Designing a nanobody against an Smr/MutS family protein

How can a binder grip a surface that is both acidic and greasy? This site, on an Smr/MutS family protein from a Candidatus Dojkabacteria bacterium, mixes helix-borne glutamates and aspartates with aromatic and aliphatic side chains. Covering nonpolar groups usually helps binding, but covering a carboxylate costs energy unless a polar partner replaces the water it loses.

Target sequence: MARQLNMQVFDAELDFHEFGIIDHADIEKILFEFIEDSHYYDKKNLLVITGKGNVVRPLVKKLLAQNPLVKKFKQAGYFSGQEGAFEVELY

Starting nanobody: QVQLVESGGGLVQPGGSLRLSCAASGFTLSDFSQYWVRQAPGKGPEWLSHMRPGGDPIKYTDSVKGRFTISRDNAKNTLYLQMNSLKPDDTAVYYCVAIKIGFGLLHYWGQGTQVTVSS

Here is the predicted structure of the unmutated complex.
Amino acid sequence: MARQLNMQVFDAELDFHEFGIIDHADIEKILFEFIEDSHYYDKKNLLVITGKGNVVRPLVKKLLAQNPLVKKFKQAGYFSGQEGAFEVELY
Amino acid sequence: QVQLVESGGGLVQPGGSLRLSCAASGFTLSDFSQYWVRQAPGKGPEWLSHMRPGGDPIKYTDSVKGRFTISRDNAKNTLYLQMNSLKPDDTAVYYCVAIKIGFGLLHYWGQGTQVTVSS
Repeated sequence: MARQLNMQVFDAELDFHEFGIIDHADIEKILFEFIEDSHYYDKKNLLVITGKGNVVRPLVKKLLAQNPLVKKFKQAGYFSGQEGAFEVELY
Repeated sequence: QVQLVESGGGLVQPGGSLRLSCAASGFTLSDFSQYWVRQAPGKGPEWLSHMRPGGDPIKYTDSVKGRFTISRDNAKNTLYLQMNSLKPDDTAVYYCVAIKIGFGLLHYWGQGTQVTVSS
């Protein structure tokens, strides 16, 4: 059975939980490379999973707002998501 | 003082060629990712080509692939866009953009150069 009924389909996903303990510079590098690689492969609809903590999420929000490759982004269905995430659209 | 300055635009007939230059000052261009972006009247920006700091990989959007070539001369701190087989639809203002990570995101834009493709 297809799992696409009423679900948003993303071209790529980045989950910061997969990296264990990472510092500020790691977050910057990981996110920037993900966005540039996604743009390179014409992957325009992205999911960035950050969790709900006070370190990764605020920094990722700031970095998404600064990147000119990002057309728009929004906080993913906060009440439906356990991990906290951003939905990101690239140019 | 950080600056990107595009030049080489102008009026050209369909099928013609132009070479755009983007001279960087105040920073080392090869420390950044570079892009060429164009904006035609009444349209949103179109991100045409991408070069990473190391010079690879290079990407082109489908509308210019095979006709346009991005290159960089590190000694002159200058990015280029060679445009061949120009079409009226290529008429736009062309910008170069440099992007780098480090304590947030740094990005610089030139003022743009006009390219007009018309008989």

All structures and changes in binding described here come from computation, and none has been checked by experiment. Residues are numbered sequentially along each chain, without an antibody numbering scheme. Every swap is in the binder, and each trial is built on and compared with the best design so far, initially the starting nanobody.

Trial 1. Q: Binder Tyr35, in CDR1, hydrogen-bonds to target Glu36 and rests against target His39 and Leu69. What does p.Tyr35Val do? A: It is predicted to be severely damaging and is dropped. The variant cannot be placed reliably on the target. Valine has neither tyrosine's reach nor its hydroxyl, so it probably serves neither the acid nor the neighbouring side chains.

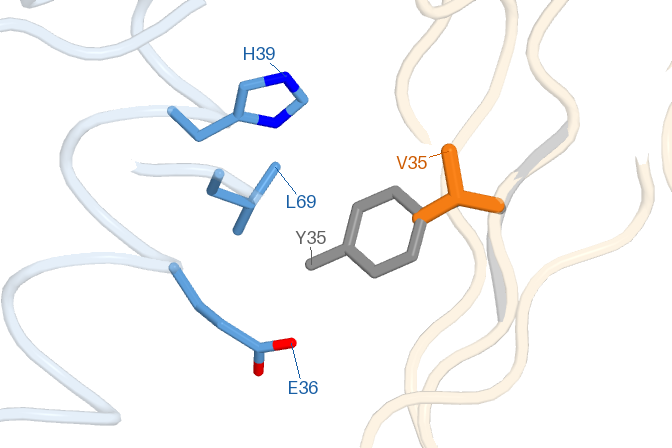
p.Tyr35Val is overlaid on the earlier pose near target Glu36, His39 and Leu69, with the old side chain gray, the new one orange and target residues blue. In every panel, a dashed line is a polar contact in that particular model; a bond that most other predictions lack is treated as absent in the text.

Trial 2. Q: Besides Tyr35, the binder uses CDR2 Lys59, which lies against target His39 and Tyr40 and forms a salt bridge with Asp42. How does p.Tyr35Met + p.Lys59Val fare? A: Computed binding falls steeply, and the pair is discarded. Again no trustworthy pose emerges. Methionine cannot donate a hydrogen bond and valine cannot pair with an acid, but the blame cannot be divided between them.

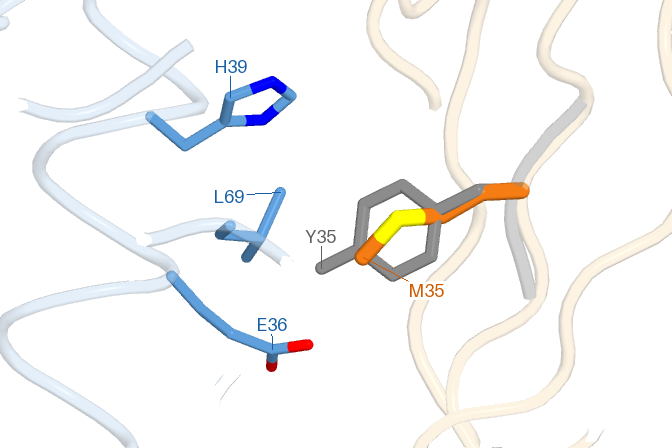
p.Tyr35Met is overlaid on the earlier pose beside target Glu36, His39 and Leu69.

Trial 3. Q: Binder Ile99, in CDR3, touches target Phe32 and Pro68. What follows from p.Ile99Arg? A: A large loss of binding is predicted, so isoleucine stays. The position of this variant on the target is uncertain. Although the site is acidic overall, this patch is nonpolar and probably a poor home for a charge.

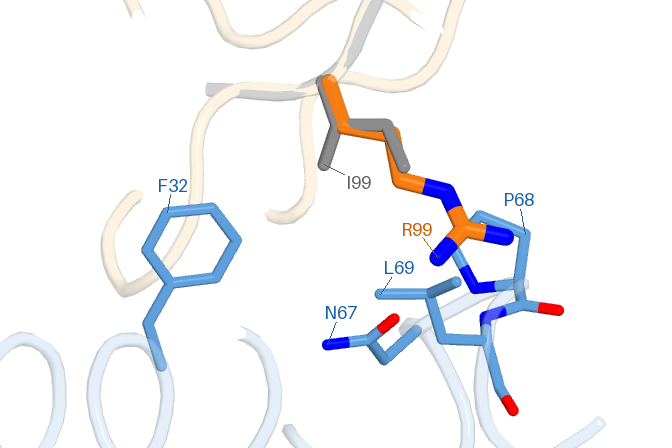
p.Ile99Arg is overlaid on the earlier pose among target Phe32, Asn67, Pro68 and Leu69.

Trial 4. Q: At the same contact with target Phe32 and Pro68, what about p.Ile99Met? A: The swap is predicted to be advantageous and is kept. Met99 holds those contacts and also reaches target Leu69, perhaps because a flexible, uncharged chain fills the patch better. Binder Trp47 takes over from Tyr35 against target His39, while binder Leu105 loses its backbone hydrogen bond to target Gln66.

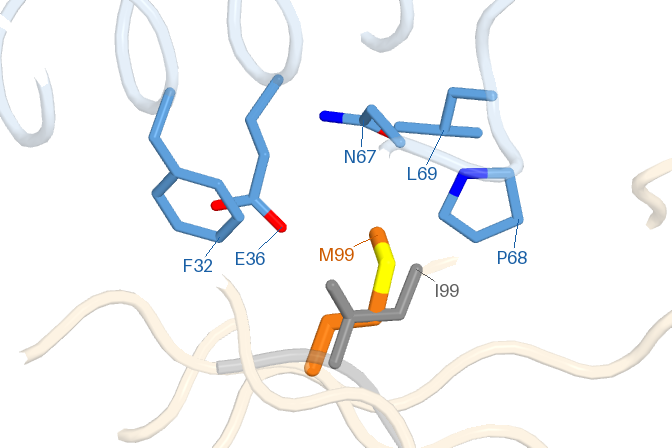
p.Ile99Met is shown with target Phe32, Glu36, Asn67, Pro68 and Leu69.

Trial 5. Q: Binder Leu105, also in CDR3, sits against target Phe32, Gln66 and Asn67. What is the effect of p.Leu105Phe? A: Computed binding goes down sharply, and the swap is set aside. The ring touches target Glu28, Phe32, Leu63 and Asn67 but leaves Gln66. These contacts do not explain so large a loss, though the ring may fit poorly in the loop as it stands.

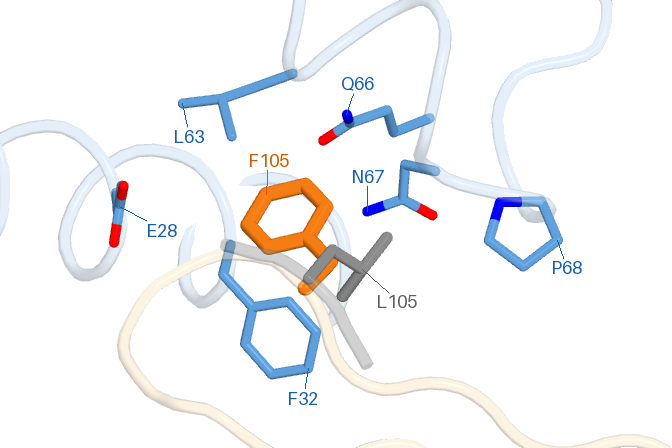
p.Leu105Phe is shown with target Glu28, Phe32, Leu63, Gln66, Asn67 and Pro68.

Trial 6. Q: Binder Ser33 and Tyr35 each hydrogen-bond to target Glu36, and Tyr35 also touches target Leu69. What happens with p.Ser33Ala + p.Tyr35Phe? A: The pair is predicted to be highly damaging and is not kept. Ala33 only grazes the glutamate, and Phe35 lies on target Pro68 and Leu69. Nonpolar contact survives, so the likely cost is depriving Glu36 of hydroxyl partners.

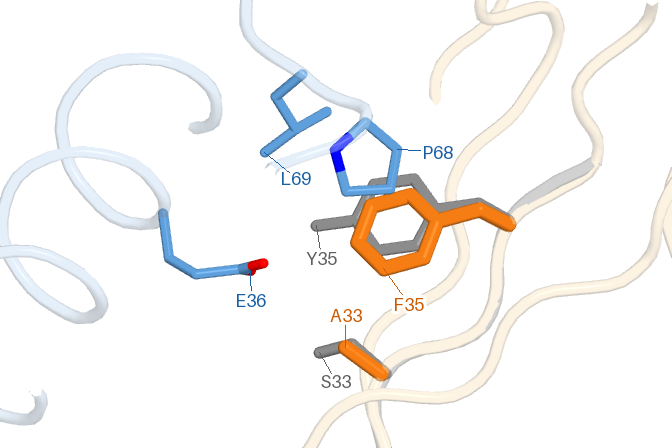
p.Ser33Ala + p.Tyr35Phe is shown near target Glu36, Pro68 and Leu69, with the old binder overlaid on the new pose.

Trial 7. Q: Binder Gly104, in CDR3, hydrogen-bonds through its backbone to target Glu28. How does p.Gly104Lys turn out? A: Predicted binding drops heavily, so glycine remains. Lys104 hardly meets Glu28 and the backbone bond disappears. Among other shifts, binder Met99 leaves target Phe32. The loop may need a backbone shape that glycine adopts more easily.

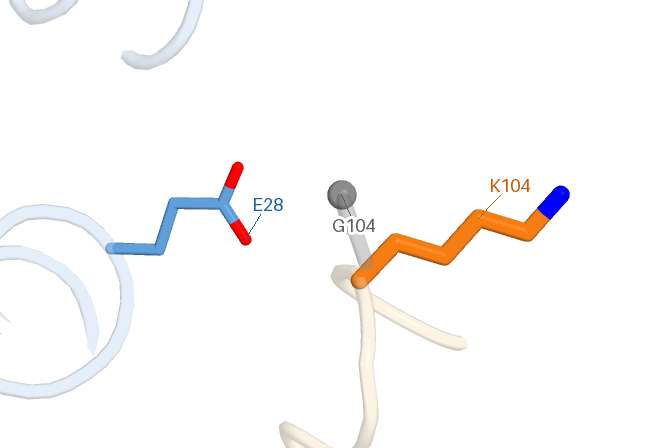
p.Gly104Lys is shown beside target Glu28.

Trial 8. Q: Binder Pro57, in CDR2, rests on target Tyr40. What comes of p.Pro57Arg? A: Computed binding goes up, and the swap is carried forward. Arg57 still lies against Tyr40, and binder Lys59 gains a hydrogen bond to the backbone of target His39. The arginine forms no salt bridge in this model, but its charge may suit the acidic surroundings, and removing proline may let the backbone adjust.

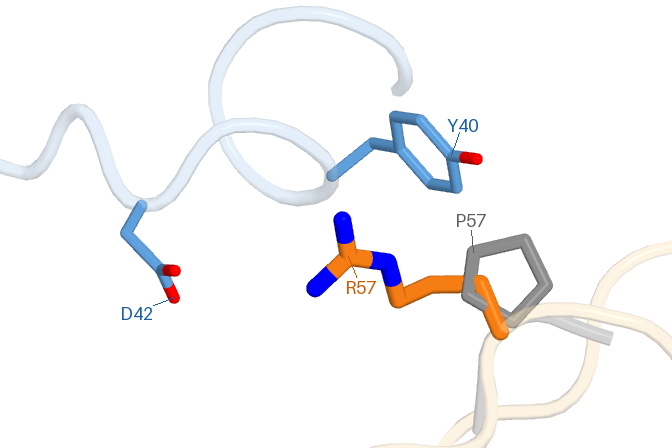
p.Pro57Arg is shown near target Tyr40 and Asp42, with the old binder overlaid on the new pose.

Trial 9. Q: Binder Ile101, in CDR3, now touches target Lys29 and Phe32. Binder Leu105 touches target Glu28 and Phe32, with a backbone hydrogen bond to Glu28. What does p.Ile101Thr + p.Leu105Phe do? A: This combination is predicted to be advantageous and becomes the best design so far. Thr101 meets target Glu28, Lys29 and Phe32, while Phe105 meets Glu28 and Leu63 without the backbone bond. Binder Arg52 moves its salt bridge from target Asp37 to Glu33, Arg57 pairs with Asp37, and Met99 reaches target Asn67. Since phenylalanine fared badly in trial 5, context seems to matter. The smaller threonine may make room, though neither swap is isolated in this background.

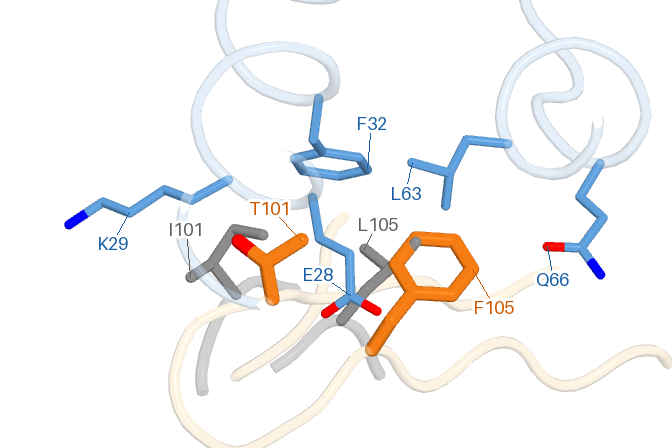
p.Ile101Thr + p.Leu105Phe is shown with target Glu28, Lys29, Phe32, Leu63 and Gln66.

Trial 10. Q: Binder Leu106, in CDR3, has no lasting contact with the target. What does p.Leu106Gln change? A: It is predicted to be tolerated, with binding essentially level, and is not adopted. Glutamine also stays clear of the target, which probably explains why the added polarity matters so little.

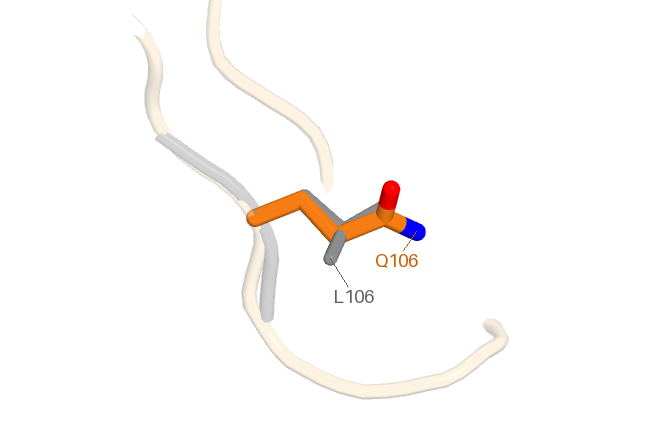
p.Leu106Gln is shown with no target residue close enough to draw.

Trial 11. Q: Binder Gly54, in CDR2, likewise makes no consistent target contact. What is the result of p.Gly54Asp? A: Computed binding goes down, and glycine is retained. Asp54 does not engage the target, but binder Arg52 shifts from target Glu33 to Asp37 and Glu36, and Arg57 loses its salt bridge. The new negative charge, or the loss of glycine's flexibility, may unsettle these arginines.

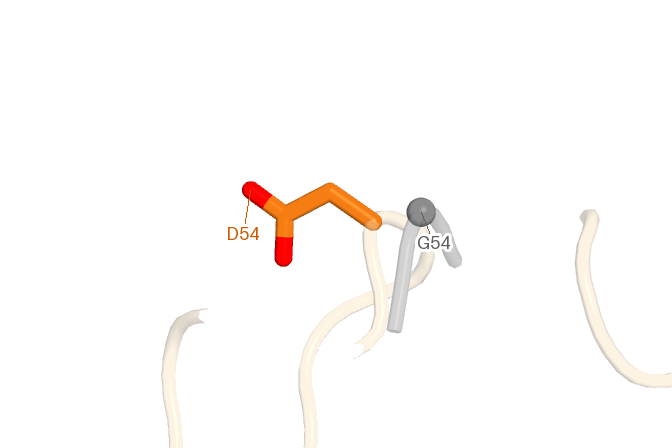
p.Gly54Asp is shown with no target residue in drawing range.

Trial 12. Q: Binder Arg57 pairs with target Asp37 and lies on Tyr40, while binder Lys100, in CDR3, has no stable target contact. How does p.Arg57Ser + p.Lys100Arg fare? A: The prediction is strongly damaging, and both swaps are dropped. Ser57 keeps Tyr40 without the salt bridge, and Arg100 only brushes target Phe32. Binder Arg52 trades target Glu33 for Asp37, and Thr101 leaves target Glu28. The missing charge at 57 is a plausible cause, but Arg100 could contribute.

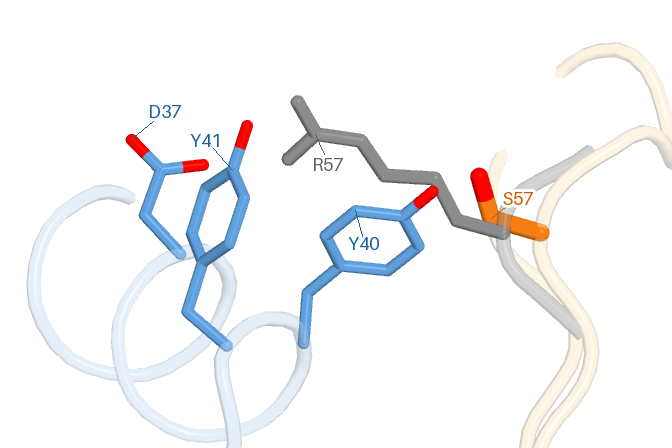
p.Arg57Ser is shown with target Asp37, Tyr40 and Tyr41.

Trial 13. Q: The binder's own Phe32, in CDR1, is not in regular contact with the target. What about p.Phe32Tyr? A: Predicted binding weakens, so the swap is left behind. Tyr32 makes no steady contact either, yet binder Thr101 loses target Lys29 and binder Phe105 loses target Glu28. The extra hydroxyl may act indirectly by nudging CDR3.

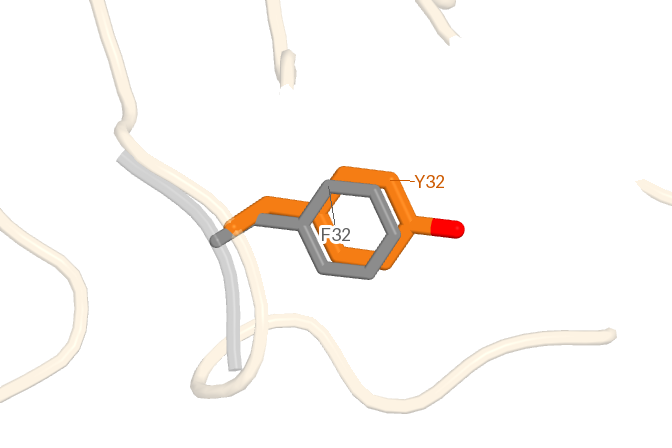
Binder swap p.Phe32Tyr is shown with no target residue near enough to include.

Trial 14. Q: Binder Thr101 touches target Glu28, Lys29 and Phe32. What does p.Thr101Asp do there? A: It is predicted to be damaging and is not retained. Asp101 keeps Lys29 and Phe32, loses Glu28 and comes close to target Glu33. Repulsion between the acids probably outweighs any attraction to the lysine.

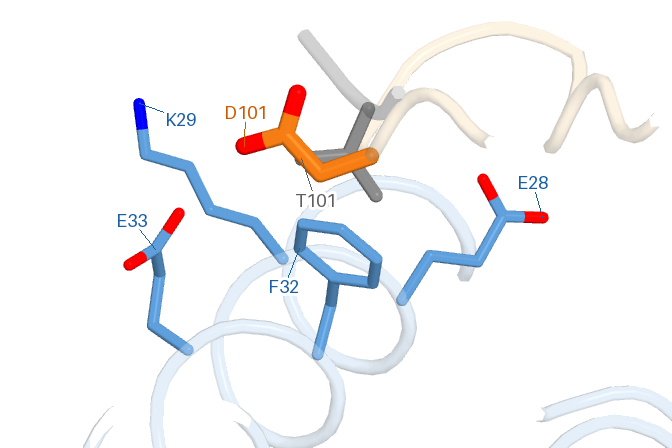
p.Thr101Asp is shown with target Glu28, Lys29, Phe32 and Glu33.

Trial 15. Q: With the same threonine against target Glu28, Lys29 and Phe32, how does p.Thr101Met turn out? A: Computed binding declines, and threonine stays. Met101 also keeps Lys29 and Phe32 while losing Glu28. Charge cannot be the problem here, which suggests that a compact, neutral, polar side chain best fits this spot.

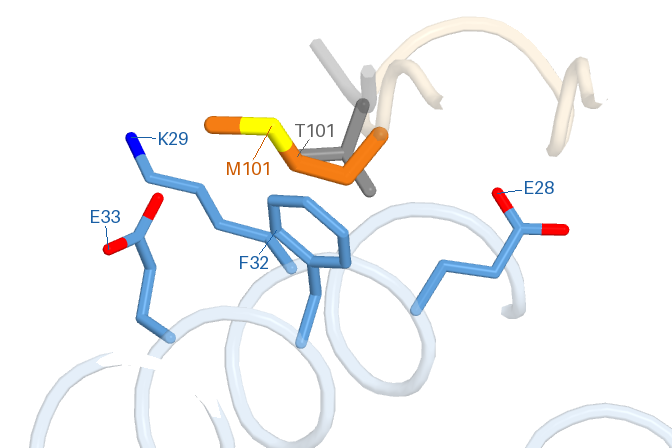
p.Thr101Met is shown among target Glu28, Lys29, Phe32 and Glu33.

Trial 16. Q: Binder Ser33 hydrogen-bonds to target Glu36. What follows from p.Ser33Pro? A: Computed binding goes down by a wide margin, and the swap is discarded. Pro33 touches target Phe32 instead. Binder Lys59, Val97 and Thr101 lose contact with target Tyr40, Pro68 and Glu28, respectively. Such scattered losses suggest that proline distorts the binder, beyond simply removing a hydroxyl.

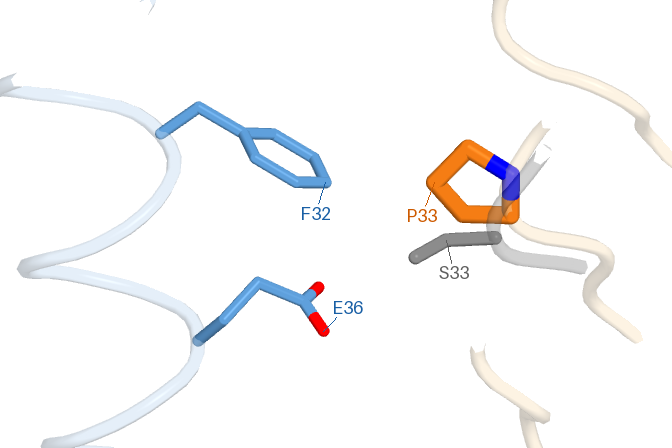
p.Ser33Pro is shown with target Phe32 and Glu36.

Trial 17. Q: Binder Ser33 bonds to target Glu36, and binder Phe105 rests on target Glu28 and Leu63. What is the effect of p.Ser33Ala + p.Phe105Leu? A: The pair is predicted to be tolerated but brings no gain, so the best design so far stands. Ala33 lightly touches target Phe32 and Glu36. Leu105 keeps the phenylalanine's contacts and restores a backbone hydrogen bond to Glu28. Binder Arg52 gains target Glu36, while His50 and Thr101 lose target Leu69 and Glu28, respectively. Neither the serine hydroxyl nor the ring at 105 appears essential, although the swaps could offset each other.

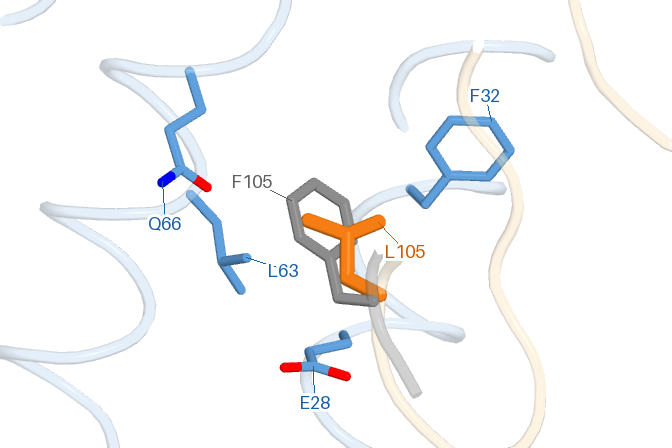
p.Phe105Leu is shown with target Glu28, Phe32, Leu63 and Gln66.

Trial 18. Q: Binder Tyr35 bonds to target Glu36 and touches Pro68 and Leu69, while binder Arg57 engages target Asp37 and Tyr40. What happens with p.Tyr35Phe + p.Arg57Ser? A: A steep fall in binding is predicted, and neither swap is kept. Contacts with Pro68, Leu69 and Tyr40 persist, but the tyrosine's hydrogen bond and the arginine's salt bridge vanish. Binder Arg52 picks up Asp37, and Lys59 loses its bond to the backbone of target His39. Packing apparently cannot replace these polar links, though their separate costs are unknown.

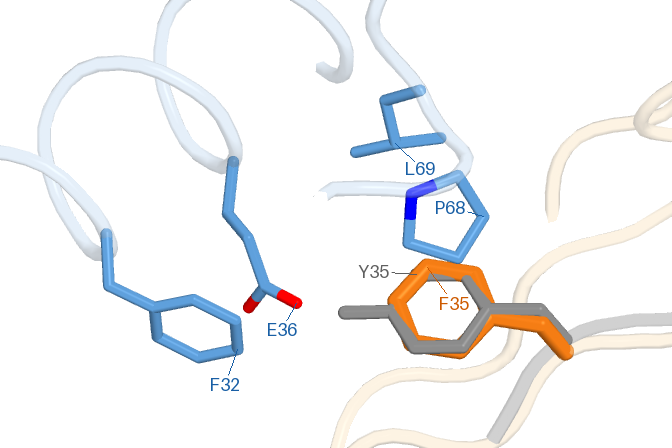
p.Tyr35Phe is shown with target Phe32, Glu36, Pro68 and Leu69.

The best design overall comes from trial 9 and carries p.Pro57Arg + p.Ile99Met + p.Ile101Thr + p.Leu105Phe. It is predicted to bind far better than the starting nanobody, and its interface is modelled with confidence.

Final nanobody: QVQLVESGGGLVQPGGSLRLSCAASGFTLSDFSQYWVRQAPGKGPEWLSHMRPGGDRIKYTDSVKGRFTISRDNAKNTLYLQMNSLKPDDTAVYYCVAMKTGFGFLHYWGQGTQVTVSS

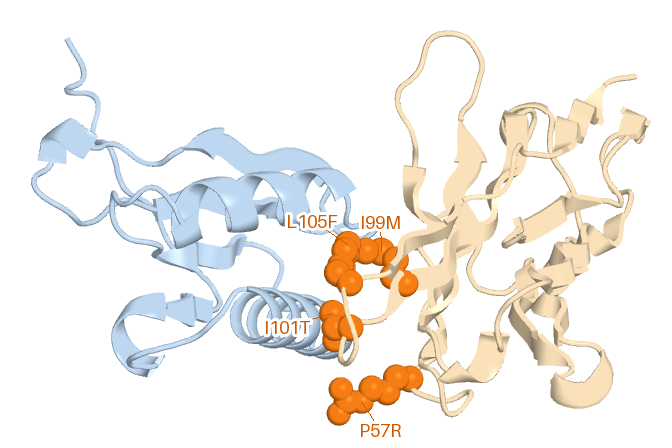
The final complex shows the target in pale blue, the binder in pale orange and the side chains that differ from the start as orange spheres.

What does this target want from a binder? The predictions favor polar partners for its acids. Target Glu36 takes hydrogen bonds from binder Ser33, Tyr35 and His50. Every variant lacking Tyr35 does much worse, whereas Ser33 seems more negotiable. Positive side chains in CDR2 meet the acidic stretch: Arg52 pairs with target Glu33 and Glu36, Arg57 with Asp37, and Lys59 with Asp42.

For the nonpolar patch around target Phe32 and Pro68, the predictions favor a flexible hydrophobic residue, methionine, at binder position 99. Small, neutral threonine suits 101, and either phenylalanine or leucine can cover target Leu63 from 105, depending on the other swaps. Framework Trp47, never varied, lies against target His39, Leu69 and Tyr91.

The predictions argue against arginine at binder position 99, aspartate at 54 or 101, methionine at 101 and proline at 33. They also favor keeping the binder's Gly104 and Phe32, which may shape CDR3. Positive charge appears useful where it can face the target's acids without displacing nonpolar packing or distorting a loop.